Scientist: The target is UDP-N-acetylglucosamine kinase from Bacteria candidate phyla.

Target sequence: MEKLEQINSEGNSVEKIKPIGIIAGAPGVGKSTMTRGLSSDITVADMEPTPYTRSQDWPDNYIEDIVSKTAKNDLVLITTNPEVIRELRKRGLNVTVVCPDESLKEEYRQRYISRGNKPEIVEKIIAHAHKPNDQILADFEGCDVLFLQSGQYLSDVIDFE

Starting binder sequence: SMEEKIKEFVKYAVESVKDQNLSGEELDLVFLSLFQEYMGMGPSEEYFIAKDLFLKELKKALQ

Backbone model:
Amino acid sequence: MEKLEQINSEGNSVEKIKPIGIIAGAPGVGKSTMTRGLSSDITVADMEPTPYTRSQDWPDNYIEDIVSKTAKNDLVLITTNPEVIRELRKRGLNVTVVCPDESLKEEYRQRYISRGNKPEIVEKIIAHAHKPNDQILADFEGCDVLFLQSGQYLSDVIDFE
Amino acid sequence: SMEEKIKEFVKYAVESVKDQNLSGEELDLVFLSLFQEYMGMGPSEEYFIAKDLFLKELKKALQ
């Protein structure tokens, strides 16, 4: 599973991924914007976790609905949650994971601080959304993992053709 | 009571994120993190009972 571990758009050709199957995108990678760029022939379920996280049945409710949506859609977009993705893989579903590269962590920390976030809030976001690359690879062992570089969004790594 | 404690904690949690300009997903991560720290325990009957109360009260607080 060494297909794509790092993506560099600043002068290097990298393999793009097809907008088919299950793509797990970290917060802020541009799932909604990418969805708006898809051909009208591609059916998409953009599955924000928020409705599901407010239930005692989380994460099972989310997982079951993801499975249902894969039967009805070309593309299903989900959150990067290790428990969710591990269970999907146990059910035989492949997941491609897209996360910001670890080099972006301090840039984002400063953005959260400049945004006016309290230190305790910043550190909670960083801890869950900006883990080191090797931890991300370990958390999502068995998945294809792509690391976005500075200035990249999900749409920059999608093969729209 | 657990219910009273959870209601107070929800008020604290909502106030903690007030005016923080969090995205929906960022907000979900922060609420989960706050609840996990508050409980200080792994999965148990008590944990899930408290989580259910937390989510119900949180839903009311957020509309």

Colleague: Every structure and outcome here is computed, so these are plausible predictions that no measurement has confirmed.

Scientist: What does L22->S/F31->L do to the binder?

Colleague: It is predicted to be very harmful. Binder loop residue L22 rests against target I121, while F31 in helix 2 only grazes target R54. The candidate has no reliable placement, perhaps because small, polar serine cannot replace leucine's hydrophobic contact.

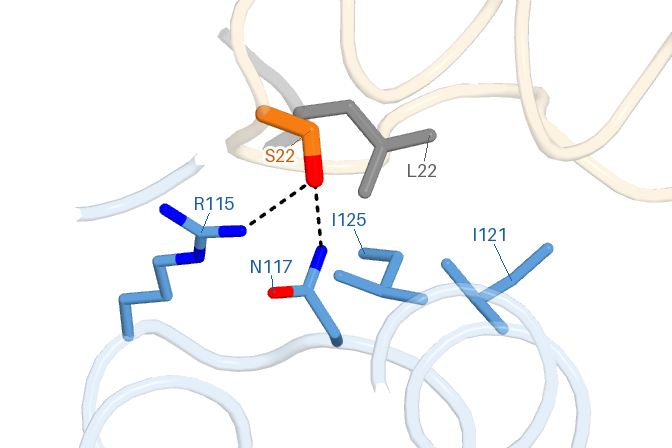
L22->S near target R115, N117, I121 and I125, with the old side chain gray, the new one orange and target residues blue. Throughout, dashed lines are the polar contacts of just the one model drawn; the text counts only contacts that most of the models share.

Scientist: What about F48->N/K51->Y in helix 3?

Colleague: Computed binding goes up, and this becomes the parent. Neither position touches the target consistently, before or after, so their contacts don't explain the gain. Elsewhere, binder L62 now leans on target R54.

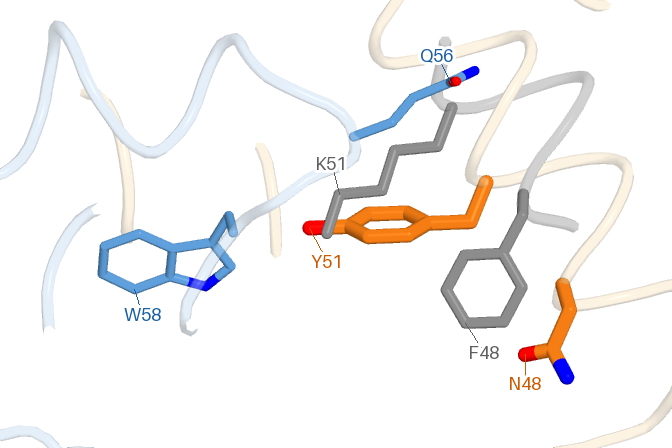
F48->N/K51->Y, with target Q56 and W58.

Scientist: And S16->V/Q20->L?

Colleague: The modelled interaction gets much weaker. Binder S16, in helix 1, hydrogen-bonds through its backbone to target K118. The binder's loop residue Q20 bonds to target N117 and the K118 backbone while resting against I121. Leucine's side chain cannot hydrogen-bond, which may be why no clear binding position emerges.

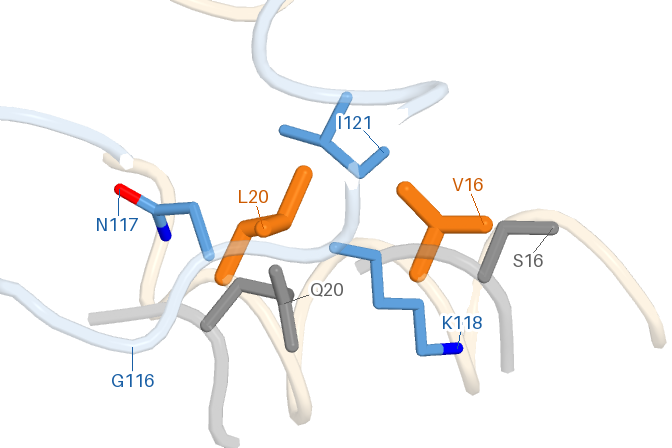
S16->V/Q20->L overlaid on the parent's pose, near target N117, K118 and I121.

Scientist: How does E25->P/D28->E fare in helix 2?

Colleague: Computed binding drops sharply, leaving the placement uncertain. Binder E25 forms a salt bridge with target K31 and a hydrogen bond with T79; binder D28 bonds to target T50 and T53. Proline removes the first carboxylate and glutamate extends the second, so either could be responsible.

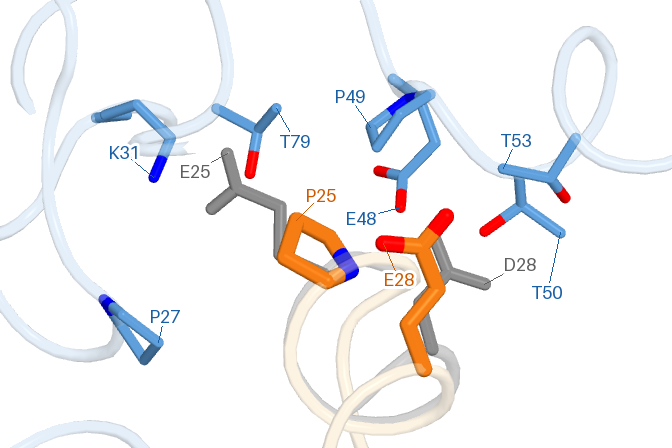
E25->P/D28->E, with target K31, T50, T53 and T79.

Scientist: What happens with L22->K/L62->N?

Colleague: The pair is predicted to be very harmful. Both binder leucines provide packing, L22 against target I121 and L62, in helix 3, against target R54. Polar replacements probably suit those contacts poorly, though the model gives no dependable complex to inspect.

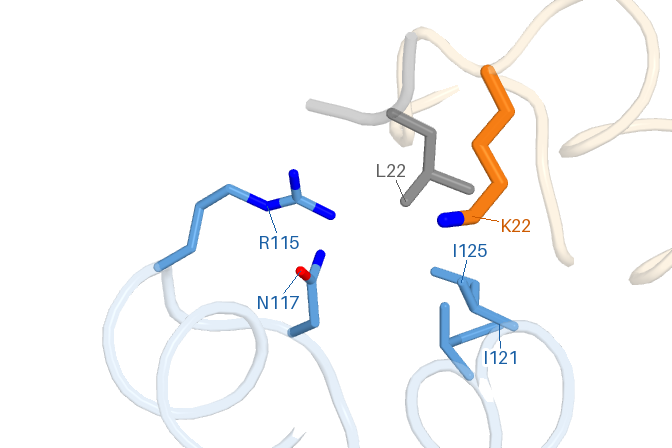
L22->K overlaid on the parent's pose, near target R115, I121 and I125.

Scientist: And L22->F/D28->T?

Colleague: The modelled interaction weakens greatly, with no settled arrangement. Phenylalanine is still hydrophobic but may crowd target I121, while threonine lacks the carboxylate that accepts hydrogen bonds from target T50 and T53.

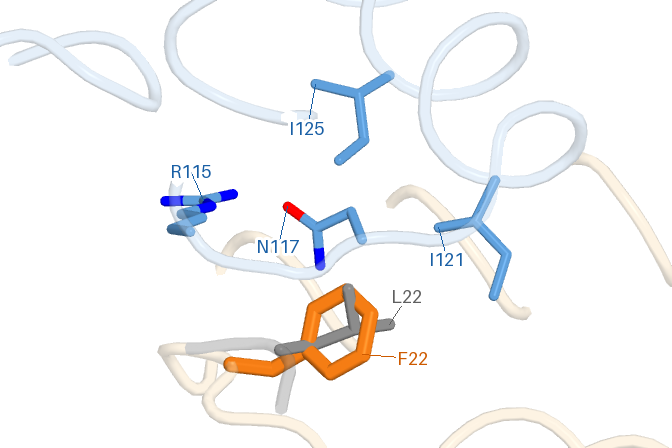
L22->F, with target R115, N117, I121 and I125.

Scientist: What does D28->L/L29->R give?

Colleague: Computed binding falls steeply, and the candidate cannot be placed reliably. Leucine cannot keep aspartate's bonds to the target threonines. Binder L29, in helix 2, lies against target H128 and A129, a patch that may not accommodate a long, charged arginine.

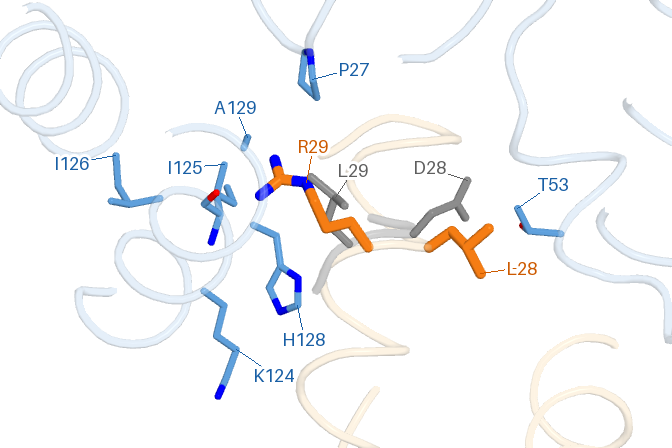
D28->L/L29->R overlaid on the parent's pose, near target T53, H128 and A129.

Scientist: How about D28->Y/S33->L?

Colleague: That is predicted to be strongly harmful. Binder S33 is a small helix 2 residue tucked against target K124 and H128. Both substitutions add bulk at the interface, and tyrosine also removes the carboxylate. Crowding is plausible, but the new contacts are unresolved.

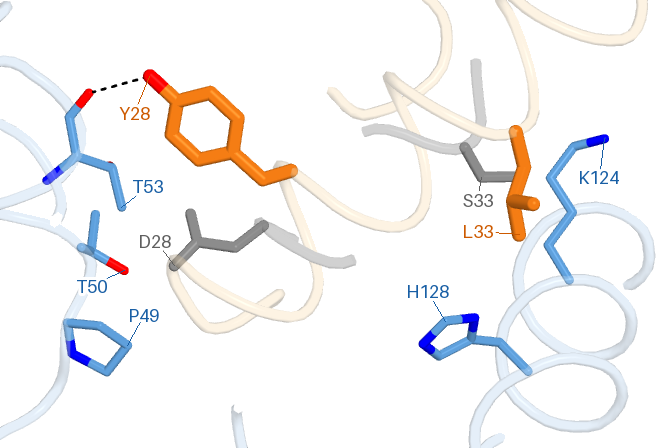
D28->Y/S33->L, with target T50, T53, K124 and H128.

Scientist: And L34->D/K59->Q?

Colleague: Computed binding goes down. In helix 2, binder D34 replaces leucine's packing against target K124 with a salt bridge. In helix 3, Q59 rests on target T50, where the lysine only brushed target R54. However, binder E26 and V30 lose target I125, and binder S33 loses target K124. The lost packing may outweigh the new charge pair and added backbone bonds to target E48.

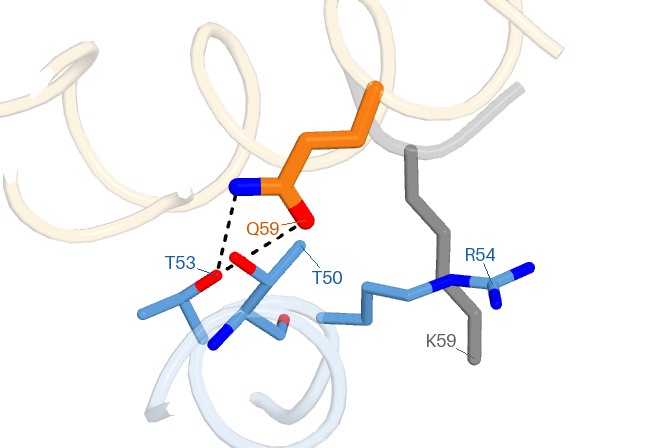
K59->Q with the parent overlaid on the new pose, near target T50, T53 and R54.

Scientist: What about L29->I/L55->Y?

Colleague: It is predicted to be harmless, with no real gain, so the parent stays. Binder I29 keeps target H128 but loses A129, and position 55 in helix 3 still only skims the target. Binder V30 also slips off target K124, suggesting that some packing here is dispensable.

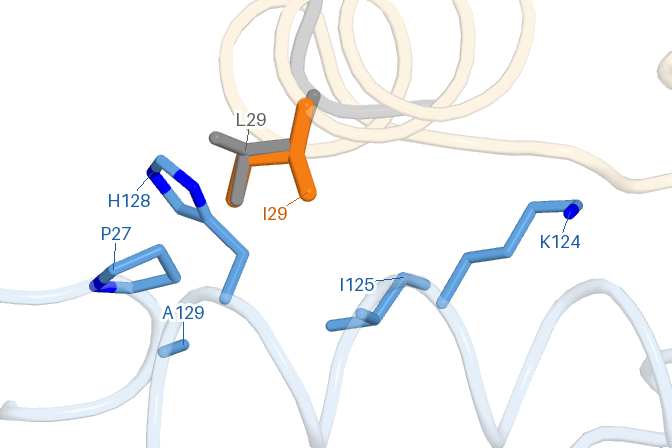
L29->I, with target K124, H128 and A129.

Scientist: How does Q20->M/L55->I do?

Colleague: The modelled interaction gets weaker. Methionine keeps glutamine's packing and the backbone bond to target N117, but loses the side-chain hydrogen bonds to N117 and K118. Binder S16 and L22 lose their contacts too, while I55 remains peripheral. Glutamine's amide may help hold the whole loop in place.

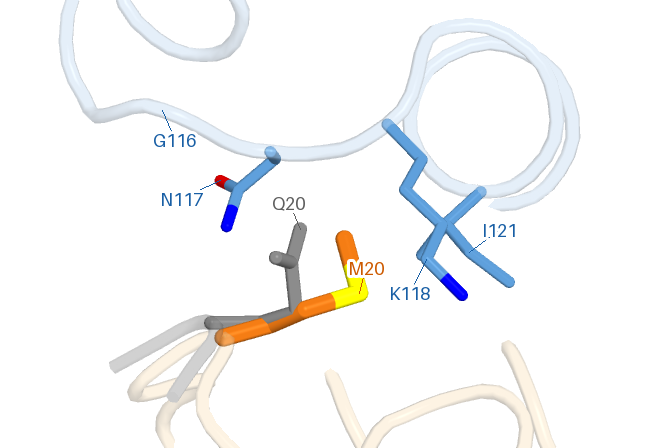
Q20->M, with target N117, K118 and I121.

Scientist: And S16->T/L32->R?

Colleague: Computed binding goes far down. Binder T16 keeps the backbone bond to target K118 and adds contact with E120. In helix 2, R32 just reaches target H128, where leucine had no lasting contact. Binder V30 loses target K124 and binder L62 loses target R54, but these shifts hardly explain so large a drop.

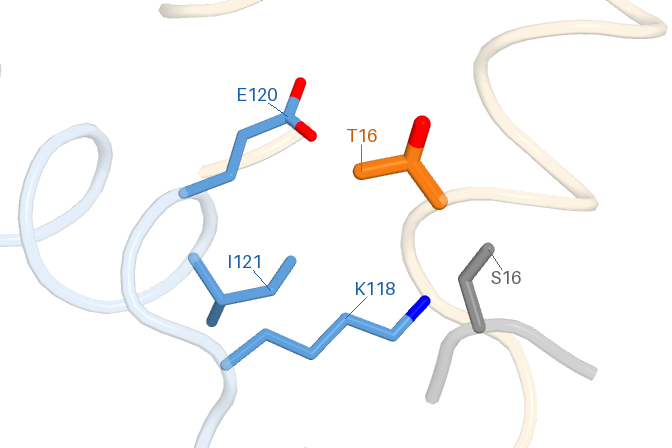
S16->T, with target K118, E120 and I121.

Scientist: What comes of V17->A/D28->H?

Colleague: It is predicted to be very harmful, and no trustworthy complex forms. Binder V17, in helix 1, only brushes target I121, though shrinking it could loosen the binder's fold. Histidine may fit poorly where aspartate bonds to target T50 and T53.

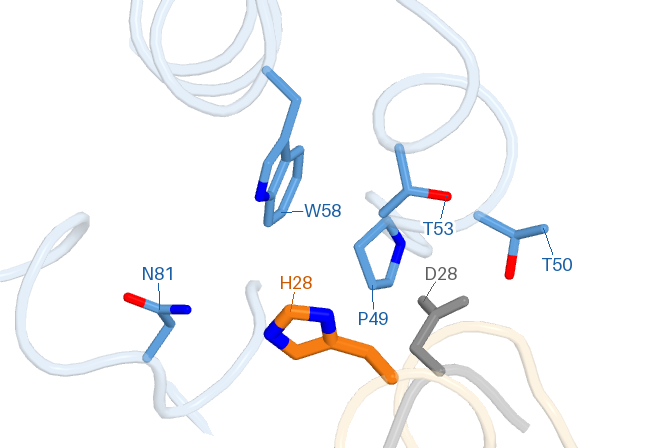
D28->H, with target P49, T50 and T53.

Scientist: And Q20->Y/D28->V?

Colleague: The modelled interaction becomes far weaker, without a definite binding position. The candidate gives up both the amide facing target N117 and K118 and the carboxylate facing target T50 and T53, probably disrupting two polar anchors together.

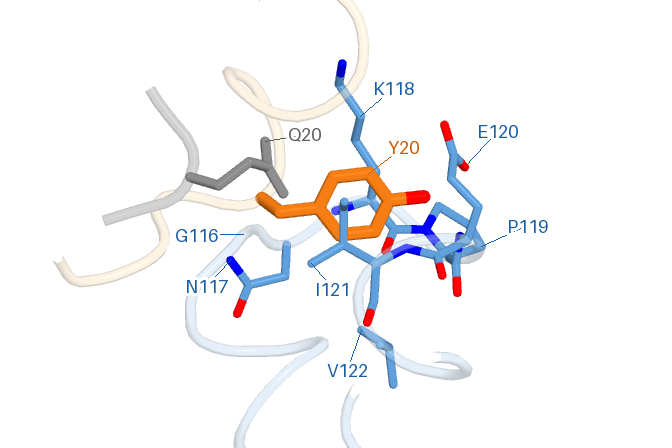
Q20->Y overlaid on the parent's pose, near target N117, K118 and I121.

Scientist: What about N21->T/L32->Y?

Colleague: Computed binding goes up greatly, making this the new parent. Binder loop residue N21 only grazed target R115, whereas T21 makes a backbone hydrogen bond to target N117. Binder Y32 lies against target H128, a plausible partner for an aromatic ring, which leucine did not engage. Either substitution could drive the gain.

Elsewhere, binder D19 gains a salt bridge to target K118, and binder G24 and E25 gain backbone bonds to target E48. In exchange, binder Q20 and G24 lose backbone bonds to target N117 and T50, respectively, and binder L62 leaves target R54.

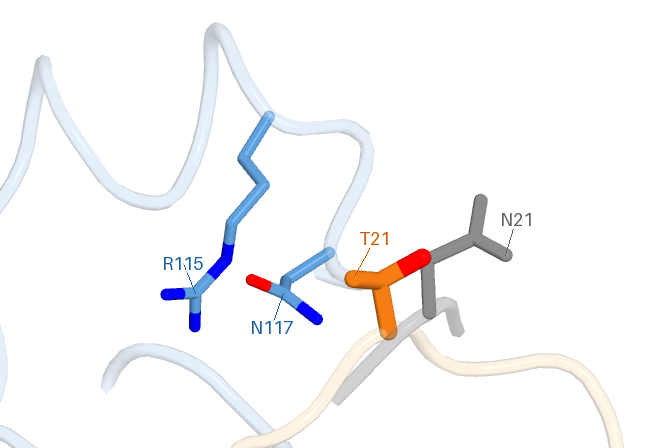
N21->T, with target R115 and N117.

Scientist: How does D28->N/N48->S compare with that parent?

Colleague: It is predicted to be very harmful. In this parent, binder D28 forms a salt bridge with target R54, and binder N48 rests against target R54 and S55. Neutral N28 merely skims target T50 and T53, and S48 has no stable contact. Binder Y51 also loses target R54, and binder D19 its salt bridge. The contacts around that arginine may depend on each other.

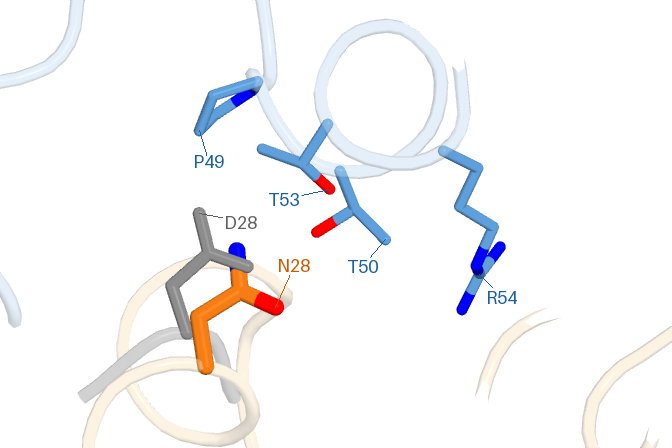
D28->N, with target T50, T53 and R54.

Scientist: And D28->E/L29->Y?

Colleague: The modelled interaction gets much weaker. Binder E28 keeps its charge but bonds to target T53 instead of R54, which pairs with binder D52. Binder Y29 retains target H128 and adds P27, yet binder E25, V30 and S33 each lose some packing. The larger side chains may shift helix 2.

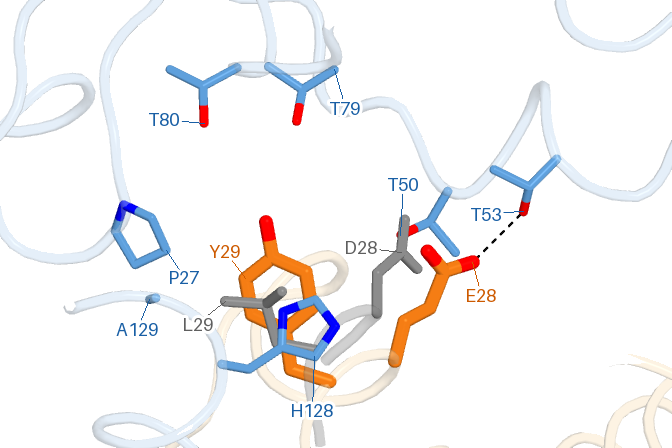
D28->E/L29->Y, with target P27, T53 and H128.

Scientist: What does Q20->M/E26->D do?

Colleague: Computed binding falls sharply, with no reliable placement. Binder E26, in helix 2, forms a salt bridge with target R115 and lies against P27 and I125. Aspartate may be too short to do both, while methionine removes the binder's hydrogen-bonding amide at 20.

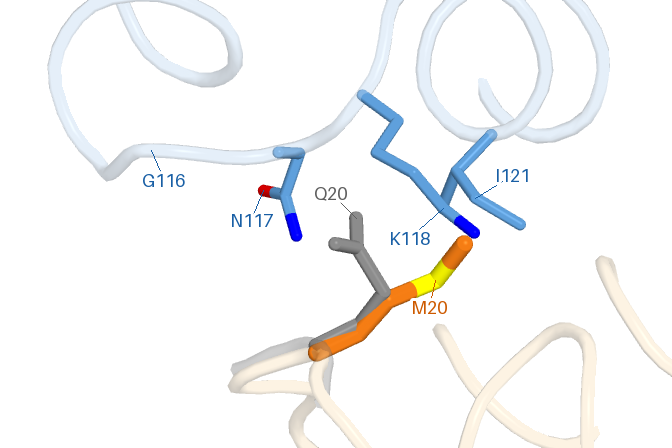
Q20->M overlaid on the parent's pose, near target N117, K118 and I121.

Scientist: Which candidate is best overall?

Colleague: The one carrying N21->T/L32->Y/F48->N/K51->Y. Its predicted binding is far stronger than the starting design's, and its interface is modelled with confidence.

Final sequence: SMEEKIKEFVKYAVESVKDQTLSGEELDLVFYSLFQEYMGMGPSEEYNIAYDLFLKELKKALQ

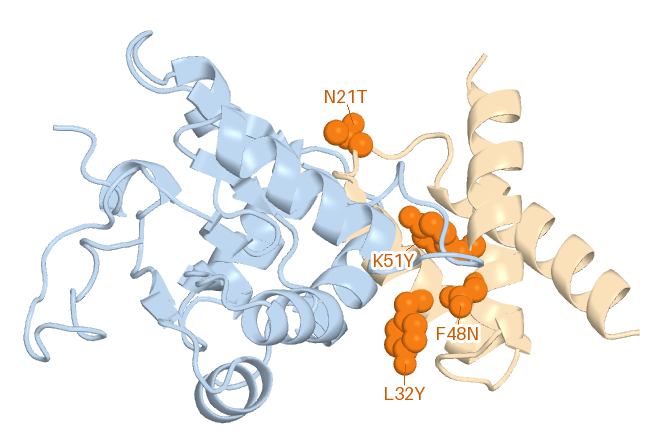
The final complex, with the target pale blue, the binder pale orange and side chains that differ from the start as orange spheres.

Scientist: So what does this target want from a binder?

Colleague: The predictions favor acidic binder residues facing the target's basic ones: D19 with K118, E25 with K31, E26 with R115, D28 with R54 and E37 with K124. In the binder's loop, they favor the Q20 amide and T21 backbone beside target N117, and leucine at 22 against target I121. Binder L29, V30, aromatic Y32, small S33 and L34 cover the target's I121, K124, I125 and H128. Polar N48, Y51 and D52 on the binder gather around target R54.

Substitutions come in pairs here, so individual roles remain inferences. Still, every candidate replacing binder D28 has much weaker computed binding, even with glutamate or asparagine. The predictions also argue against replacing Q20 or L22, shortening E26, or trading hydrophobic packing for charge at 29 or 34.